The starting design was a 91-residue minibinder against a bacterial LUD domain-containing protein.

Target sequence: MKPSEMFDPKWVDRFVKAAEAAAATVERIGRSPEALKSALVQAAGETEPVLLAEPDFLPPELFAPFRELSNVITHPDDKQLASVRIGVTDAFAGIARTGSVCVSISKNLGGSVSLFAREHIAVLDARSIVPRPRDLFSNHYFQRERLPENFVLITGPSATADMGELVRGVHGPGRVHILLII

Starting binder: SNESPVLAMRKKIMRKVDEILGIDSDDPDDDAPMKARPKRAVLIPKPKPLGGNIIEYTFPLELIGIVLDDPEEKGKIRTYNGVFVALEKVN

Here is the predicted structure of the unmutated complex.
């Protein structure tokens, strides 16, 4: 089945525009382990340590060729986690209006990698883009049993934390690169 | 109208995010300029009802990395404005 039968391209285009306006970079890639490895290597290199959070939403086999690289760490100790410059996660959703990626923080290293790394590379399926933050809990866009209980919205790079009312802004990654699977 | 209290609160939290970002149209196609800059990294808490009108909000401490010096932090897990944000004491 070809990409021309995919989601409404309006949401994808809006997401990319909003993410770039928030100073993230976006690269569209095909749905294959080889395309993902190539894009990850181009973005992160093969020599500097890279922390890979095991995917929570995307199929693990999609990451398998990248995981085999010698610079990729999947079971970091506390020192490695605290000092890793480049971190890779999947994302369970994107938000078209804001260009945000939504990353789980309750189950694997995803939240830690996304917040503590200087460079966060997020892998997002374009089919997981919703229009607005409120749409994350709409049956129209998502199956409820797949949504994490705790997560972070990352909207471009961040240098500061803010206090919110029901939500808290925290220090985010210094650079954000989004690999968007078409 | 008979949705669970947890789902209702999750929706309310996300509506608050909409409000902070200036997204107030019910039309999902609306692309009017937002009035506020988006938060770059925003933690979305897990709501847990404790009974009565009290809802606890939980954040994983190891993921926040911020020591909250707010004098109200010790009681805030039970209020809207008292987001409980503390470093989890490592086991």
């Amino acid at each position: 089945m070809k990409p021309s039968e995919m989601f409404d391209p309006k949401w994808v285009d809006r997401f990319v525009k909003a993410a770039e306006a928030a100073a993230a970079t976006v690269e569209r890639i095909g749905r294959s382990p080889e395309a993902l490895k190539s894009a990850l290597v181009q973005a992160a290199g093969e020599t500097e340590p890279v922390l890979l959070a095991e995917p929570d939403f995307l199929p693990p086999e999609l990451f398998a060729p990248f995981r085999e690289l010698s610079n990729v760490i999947t079971h970091p100790d506390d020192k490695q986690l605290a000092s890793v410059r480049i971190g890779v996660t999947d994302a369970f959703a994107g938000i078209a209006r804001t260009g945000s990626v939504c990353v789980s923080i309750s189950k694997n290293l995803g939240g830690s990698v996304s917040l503590f790394a200087r460079e966060h590379i997020a892998v997002l399926d374009a089919r997981s883009i919703v229009p607005r933050p409120r749409d994350l809990f709409s049956n129209h866009y998502f199956q409820r049993e797949r949504l994490p209980e705790n997560f972070v919205l990352i909207t471009g790079p961040s240098a500061t934390a803010d206090m919110g009312e029901l939500v808290r802004g925290v220090h985010g990654p210094g650079r954000v690169h989004i690999l968007l699977i078409i | 109208s008979n949705e669970s209290p947890v789902l209702a609160m999750r929706k309310k939290i996300m509506r608050k995010v909409d409000e902070i970002l200036g997204i107030d149209s019910d039309d999902p196609d609306d692309d009017a300029p937002m009035k506020a800059r988006p938060k770059r990294a925003v933690l979305i808490p897990k709501p847990k009802p404790l009974g009565g009108n009290i809802i606890e909000y939980t954040f994983p401490l190891e993921l926040i990395g911020i020591v909250l010096d707010d004098p109200e932090e010790k009681g805030k897990i039970r209020t809207y404005n008292g987001v409980f944000v503390a470093l989890e004491k490592v086991n």

All structures and outcomes were computed rather than measured, with each change judged from its predicted interface.

The binder's first helix lay across target Pro133 and Phe137, with binder Asp18 forming a salt bridge to target Arg134. An acidic loop followed, running past target Arg14, Arg97 and Arg132. The binder's first strand then paired with the target strand from Phe151 to Thr155.

## Variant 1: Leu43Glu

With Leu43Glu, the binder's predicted hold on the target loosened. In the first strand, the leucine had rested against target Val152 and Val170 and shared a backbone hydrogen bond with target Arg168. The variant could not be placed reliably, perhaps because a carboxylate suited those nonpolar neighbors poorly. The starting design remained the parent, the best design so far and the basis for further changes.

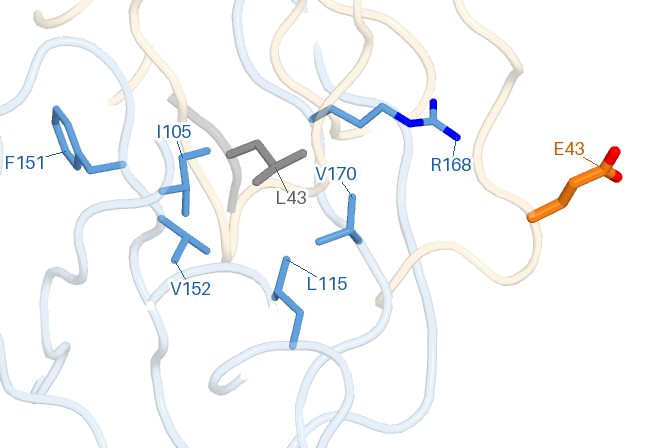
Leu43Glu laid onto the parent's pose near target Val152 and Val170, with the old side chain gray, the new one orange and target residues blue. Dashes in these pictures mark polar contacts in a single prediction; only those that persist from model to model count as bonds in the text.

## Variant 2: Lys39Ile

Placed in the parent, Lys39Ile seemed highly favorable to predicted binding. The lysine had only grazed target Thr155, whereas the isoleucine paired with it backbone to backbone, taking over from binder Arg40. The pose shifted: binder Ala41 left target Val170 to pair with target Leu153, and binder Pro28 and Pro38 gained packing against target Trp11 and Leu153, respectively. Isoleucine's preference for strands may have encouraged this new register. The variant became the parent.

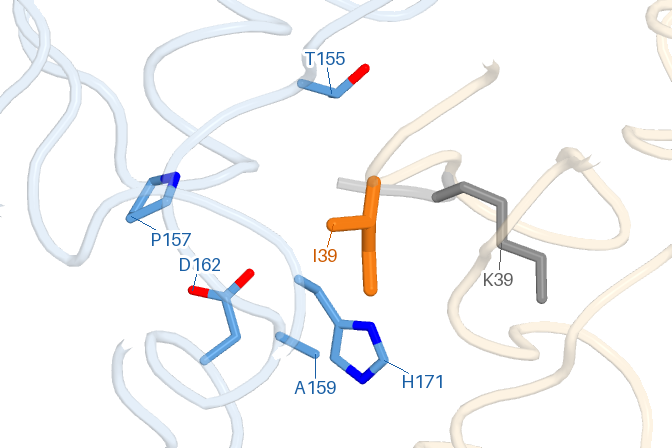
Lys39Ile beside target Thr155 and Pro157.

## Variant 3: Val42Ile

The sequence containing Val42Ile was predicted to bind about as tightly as the parent, which was kept. Either side chain leaned from the strand onto target Val152, so the extra carbon apparently added little.

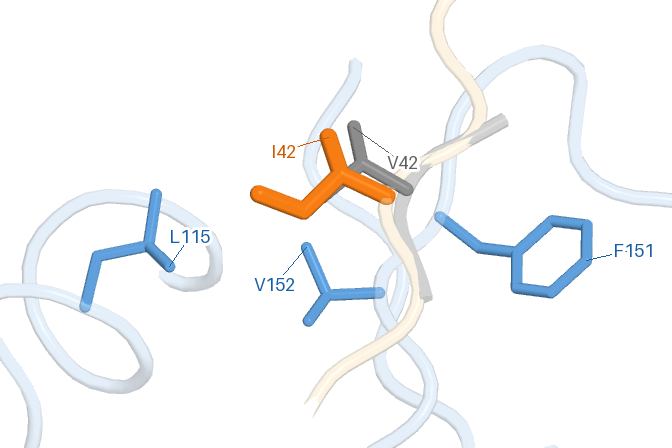
Val42Ile beside target Phe151 and Val152.

## Variant 4: Pro28Asp

With Pro28Asp, the modelled hold loosened greatly. This loop proline had nestled against target Trp11, Pro131 and Arg132, its backbone hydrogen-bonded to target Arg14. No dependable pose emerged with aspartate, which probably lacked the ring's nonpolar surface and rigidity.

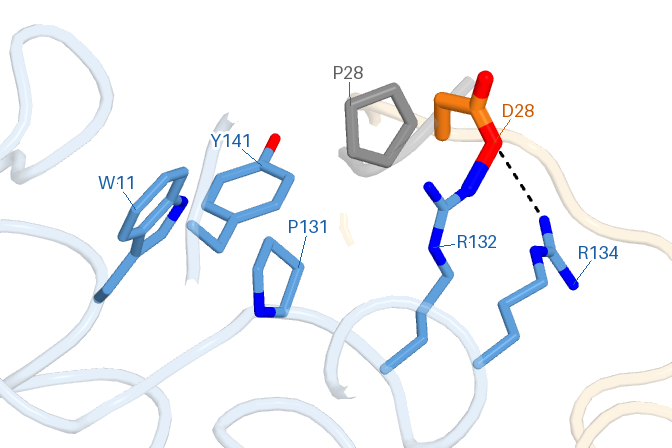
Pro28Asp near target Trp11, Pro131 and Arg132.

## Variant 5: Asp26Val and Pro33Leu

Together, the loop changes Asp26Val and Pro33Leu appeared unfavorable to computed binding. Valine merely lay against target Arg132, giving up the aspartate's backbone hydrogen bond to that residue and its salt bridge to target Arg134. Binder position 33 only brushed target Arg97 either way. The lost polar contacts may have outweighed new ones made by binder Pro38 and Pro45, though neither change was tested alone.

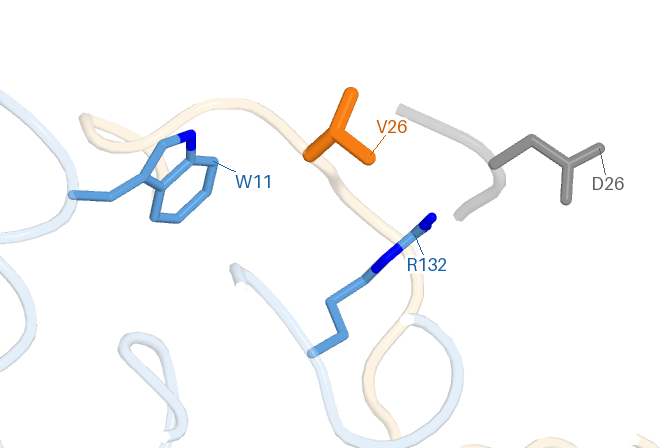
Asp26Val near target Trp11 and Arg132, with the parent laid onto the new pose.

## Variant 6: Leu21Pro and Ala41Gly

The sequence containing Leu21Pro and Ala41Gly was predicted to bind far more loosely, and its placement was uncertain. Binder Leu21 had made only glancing contact from the helix, while binder Ala41 had paired with target Leu153. Proline disrupts helices and glycine loosens strands, so either could have undermined the binder's shape.

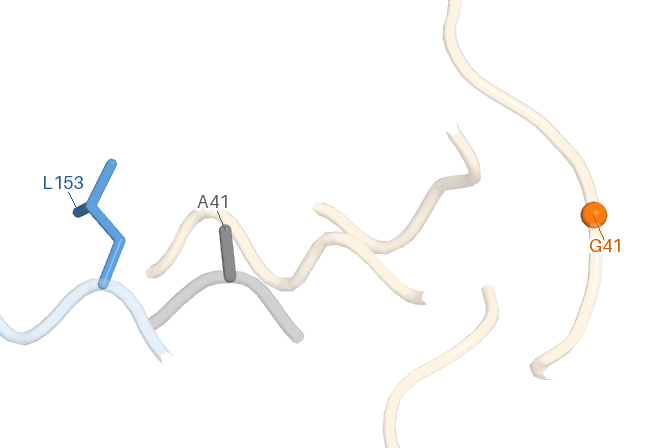
Ala41Gly laid onto the parent's pose beside target Leu153.

## Variant 7: Met34Val and Val42Asp

With Met34Val and Val42Asp, the expected hold weakened sharply, leaving no trustworthy pose. The loop methionine had lain along target Arg97, and the strand valine against target Val152. A charge where valine and isoleucine had both served was a plausible cause, but shortening the methionine may also have mattered.

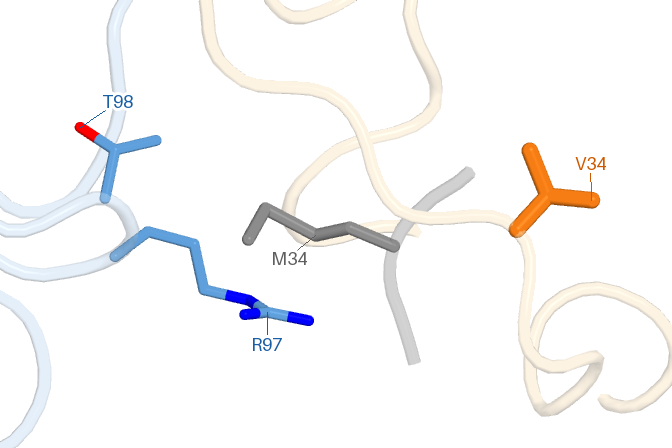
Met34Val laid onto the parent's pose near target Arg97 and Thr98.

## Variant 8: Lys11Ile and Arg40Lys

In the parent, Lys11Ile and Arg40Lys seemed strongly unfavorable to predicted binding. The helix position still touched target Phe137, and the strand position kept its hydrogen bond to the backbone of target His171 while adding contact with target Val152. Elsewhere, the helix reached target Arg144, but binder Ile23 and Asp26 lost contacts with target Arg132. These mixed shifts did not clearly explain so large a decline.

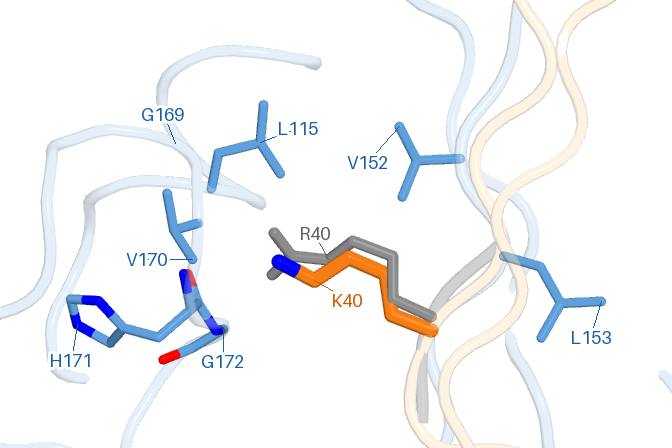
Arg40Lys near target Val152 and His171.

## Variant 9: Asp30Ser and Pro38Leu

The sequence containing Asp30Ser and Pro38Leu was predicted to bind more tightly. Serine preserved the loop's backbone hydrogen bonds to target Arg14 and Arg97. In the strand, leucine kept contact with target Leu153 and traded packing against target Thr98 and Thr155 for a backbone hydrogen bond to the latter. Binder Ala41 also settled against target Leu153, and binder Pro45 against target Glu149 and Asn150. Replacing proline frees a backbone amide, which may have helped, but the credit could not be divided. Both changes were carried into the new parent.

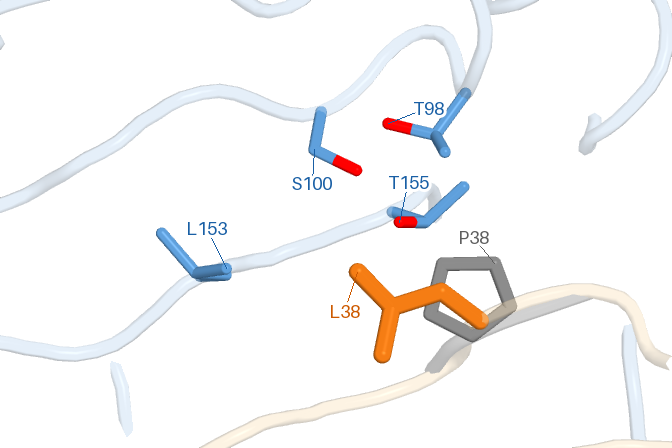
Pro38Leu near target Thr98, Leu153 and Thr155.

## Variant 10: Arg10Thr and Ser30Glu

With Arg10Thr and Ser30Glu, the computed hold was essentially unchanged, and the parent stayed. In the helix, threonine lost the arginine's hydrogen bonds to the backbone of target Pro148 and Glu149 but touched target Phe151 as well as Phe137. Glutamate retained the loop's backbone bonds, and binder Asp31 gained a salt bridge to target Arg97. Gains and losses may have cancelled.

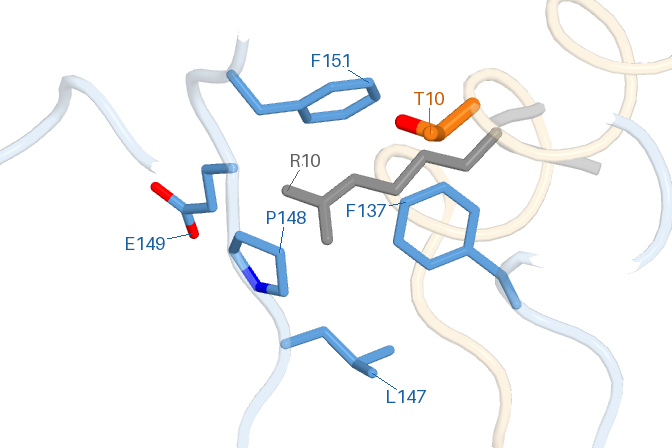
Arg10Thr near target Phe137, Glu149 and Phe151.

## Variant 11: Leu7Ile and Ile39Leu

Leu7Ile and Ile39Leu seemed of little consequence for predicted binding and were not retained. The helix residue switched from target Phe137 to Leu147, while the strand residue still paired with target Thr155. That backbone bond evidently did not require isoleucine in particular.

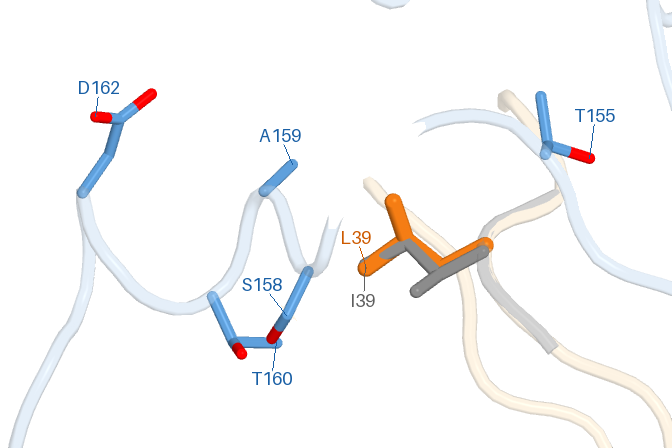
Ile39Leu near target Thr155 and Ala159.

## Variant 12: Asp18Asn and Pro33Ser

The sequence containing Asp18Asn and Pro33Ser was expected to bind much more loosely and found no convincing pose. From the helix, the aspartate had touched target Pro133 and held target Arg134 by both a salt bridge and a hydrogen bond to its backbone. Since the loop proline had scarcely reached target Arg97, the lost charge was the likelier cause, though it was not isolated.

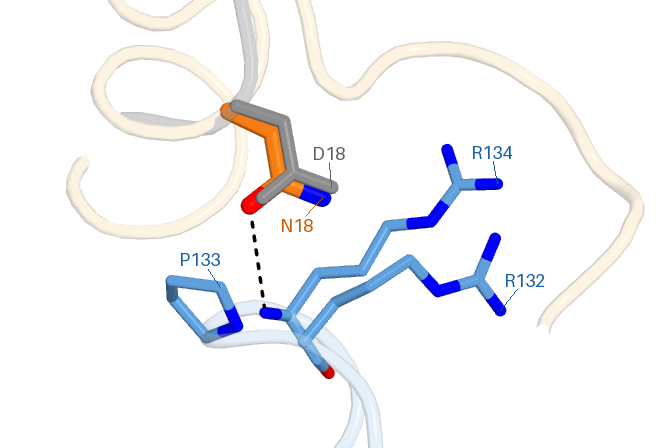
Asp18Asn beside target Pro133 and Arg134.

## Variant 13: Leu38Tyr and Leu43Glu

With Leu38Tyr and Leu43Glu in the strand, the modelled hold slackened. Tyrosine kept the leucine's contacts, also touching target Thr98 and hydrogen-bonding to target Ser100. Glutamate still paired with and lay against target Phe151. The helix gained contacts, while binder Pro28 lost its bond to target Arg14. A charge beside an aromatic ring may have been costly, consistent with Leu43Glu alone in the earlier pose.

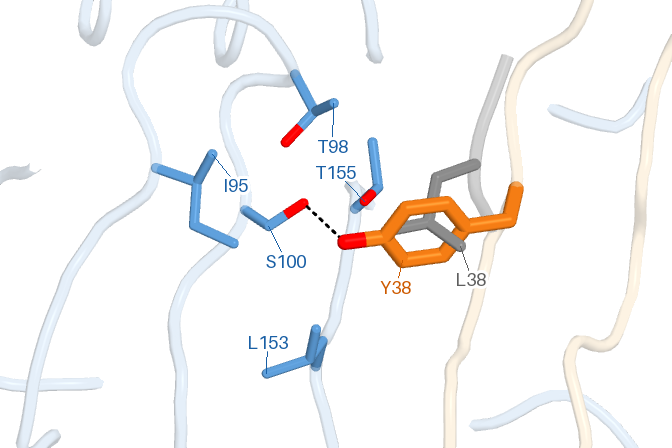
Leu38Tyr near target Thr98, Ser100 and Leu153.

## Variant 14: Arg40Asn and Ile66Trp

Arg40Asn with Ile66Trp appeared very unfavorable to computed binding. In this parent, the arginine had stretched along target Ile154 and hydrogen-bonded to the backbone of target Gly156; the shorter asparagine only skimmed that surface. Binder position 66, in the third strand, had no lasting target contact either way, so any harm from tryptophan presumably came through the binder's fold.

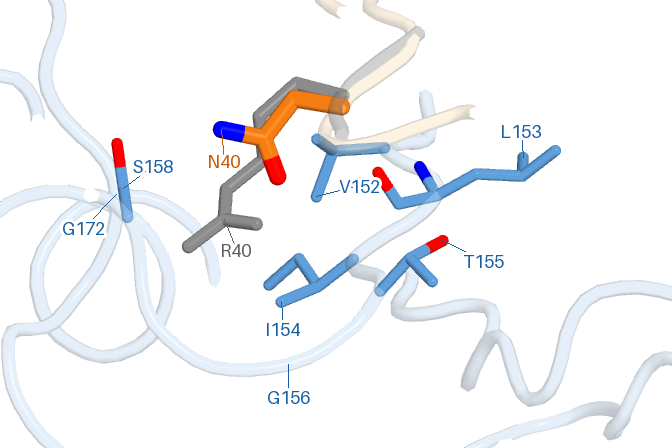
Arg40Asn near target Ile154 and Gly156.

## Variant 15: Leu21Trp and Pro28Met

The sequence containing Leu21Trp and Pro28Met was predicted to bind far less tightly. Tryptophan lost the leucine's light touch on target Thr98 and Pro133, while methionine preserved the proline's contacts. Farther away, binder Met14, Leu38 and Arg40 lost packing against target Leu136, Leu153 and Ile154, respectively, although the arginine found target Ser114. The cost may therefore have been indirect.

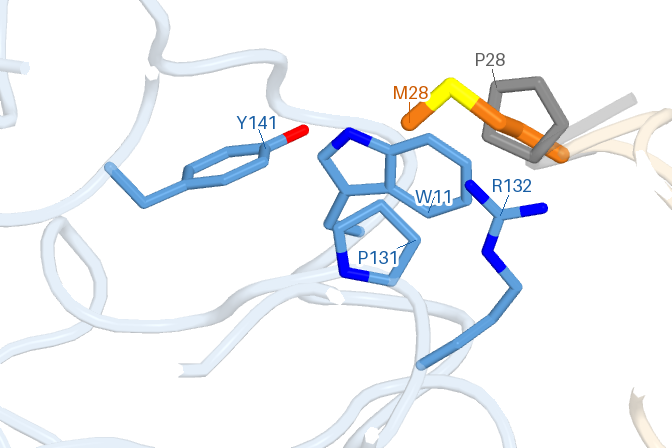
Pro28Met beside target Trp11 and Pro131.

## Variant 16: Asp18Tyr and Ile39Trp

With Asp18Tyr and Ile39Trp, the predicted hold loosened drastically, and the binder had no reliable placement. Tyrosine removed the helix's charged partner for target Arg134, and tryptophan added bulk where the strand had paired with target Thr155. Either might have been responsible.

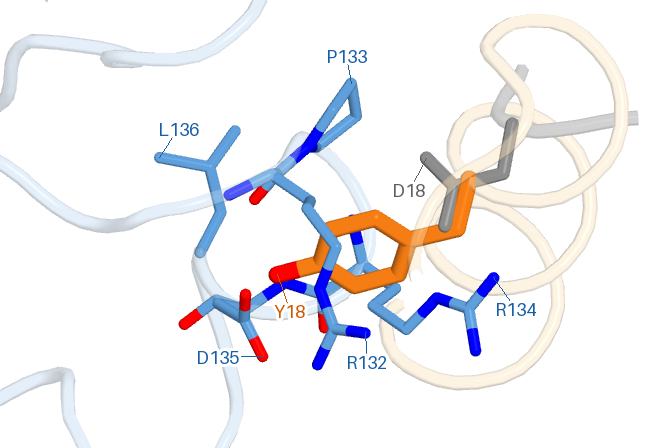
Asp18Tyr laid onto the parent's pose near target Pro133 and Arg134.

## Variant 17: Lys11Ala and Leu38Glu

Introduced together, Lys11Ala and Leu38Glu seemed highly unfavorable to modelled binding, and no credible pose remained. Alanine shortened a helix side chain that had reached target Phe137, and glutamate put a charge where the strand had met target Leu153. Both plausibly sacrificed nonpolar packing.

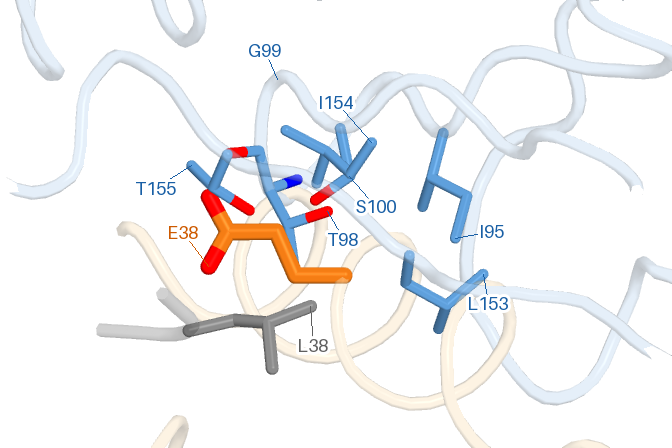
Leu38Glu laid onto the parent's pose near target Leu153 and Thr155.

## Variant 18: Met14Phe and Asp26Trp

The sequence containing Met14Phe and Asp26Trp was computed to bind much more loosely. In the helix, phenylalanine lost target Leu136 but reached target Arg134 and Leu153. In the loop, tryptophan made no persistent contact, forfeiting the bonds to target Arg132 and Arg134. Binder Asp18 and Ile23 also lost contacts there, suggesting that the larger residues disturbed the fit around these arginines.

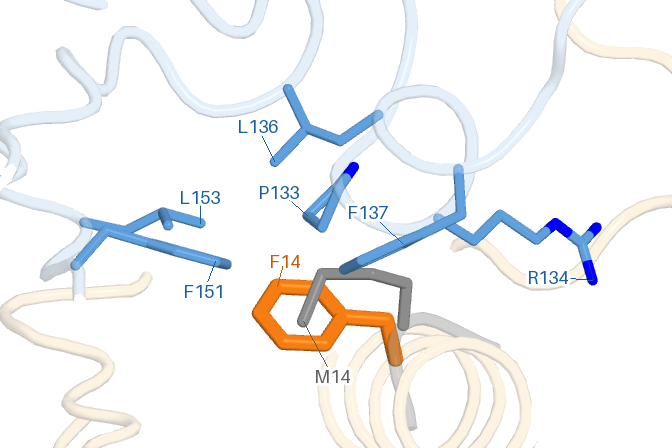
Met14Phe among target Pro133, Phe137 and Phe151.

## The resulting design

Variant 9 was the best overall, carrying Asp30Ser, Pro38Leu and Lys39Ile. Its predicted binding was far better than the starting design's, and its interface was modelled with confidence.

Final binder: SNESPVLAMRKKIMRKVDEILGIDSDDPDSDAPMKARLIRAVLIPKPKPLGGNIIEYTFPLELIGIVLDDPEEKGKIRTYNGVFVALEKVN

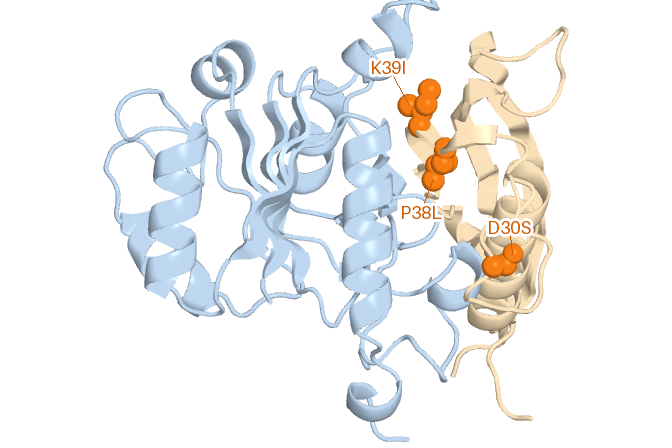
The whole final complex, with the target pale blue, the binder pale orange and the side chains that differ from the start as orange spheres.

The predictions favored a binder strand paired with target Phe151, Leu153 and Thr155 through the backbone of binder positions 43, 41 and 39. That strand did best with leucine at 38 and 43, isoleucine or leucine at 39, arginine at 40, alanine at 41, and valine or isoleucine at 42. They also favored binder Met14 against target Pro133, Phe137 and Phe151, binder Asp18 and Asp26 facing target Arg134, and binder Pro28 against target Trp11. Binder position 30, which bonded through its backbone, appeared more permissive.

The changes to avoid, with the caution that most were tested in pairs, were acids at binder positions 28, 38, 42 or 43, loss of the aspartates facing target Arg134, proline in the helix or glycine in the strand, and large aromatic replacements, even when they added contacts.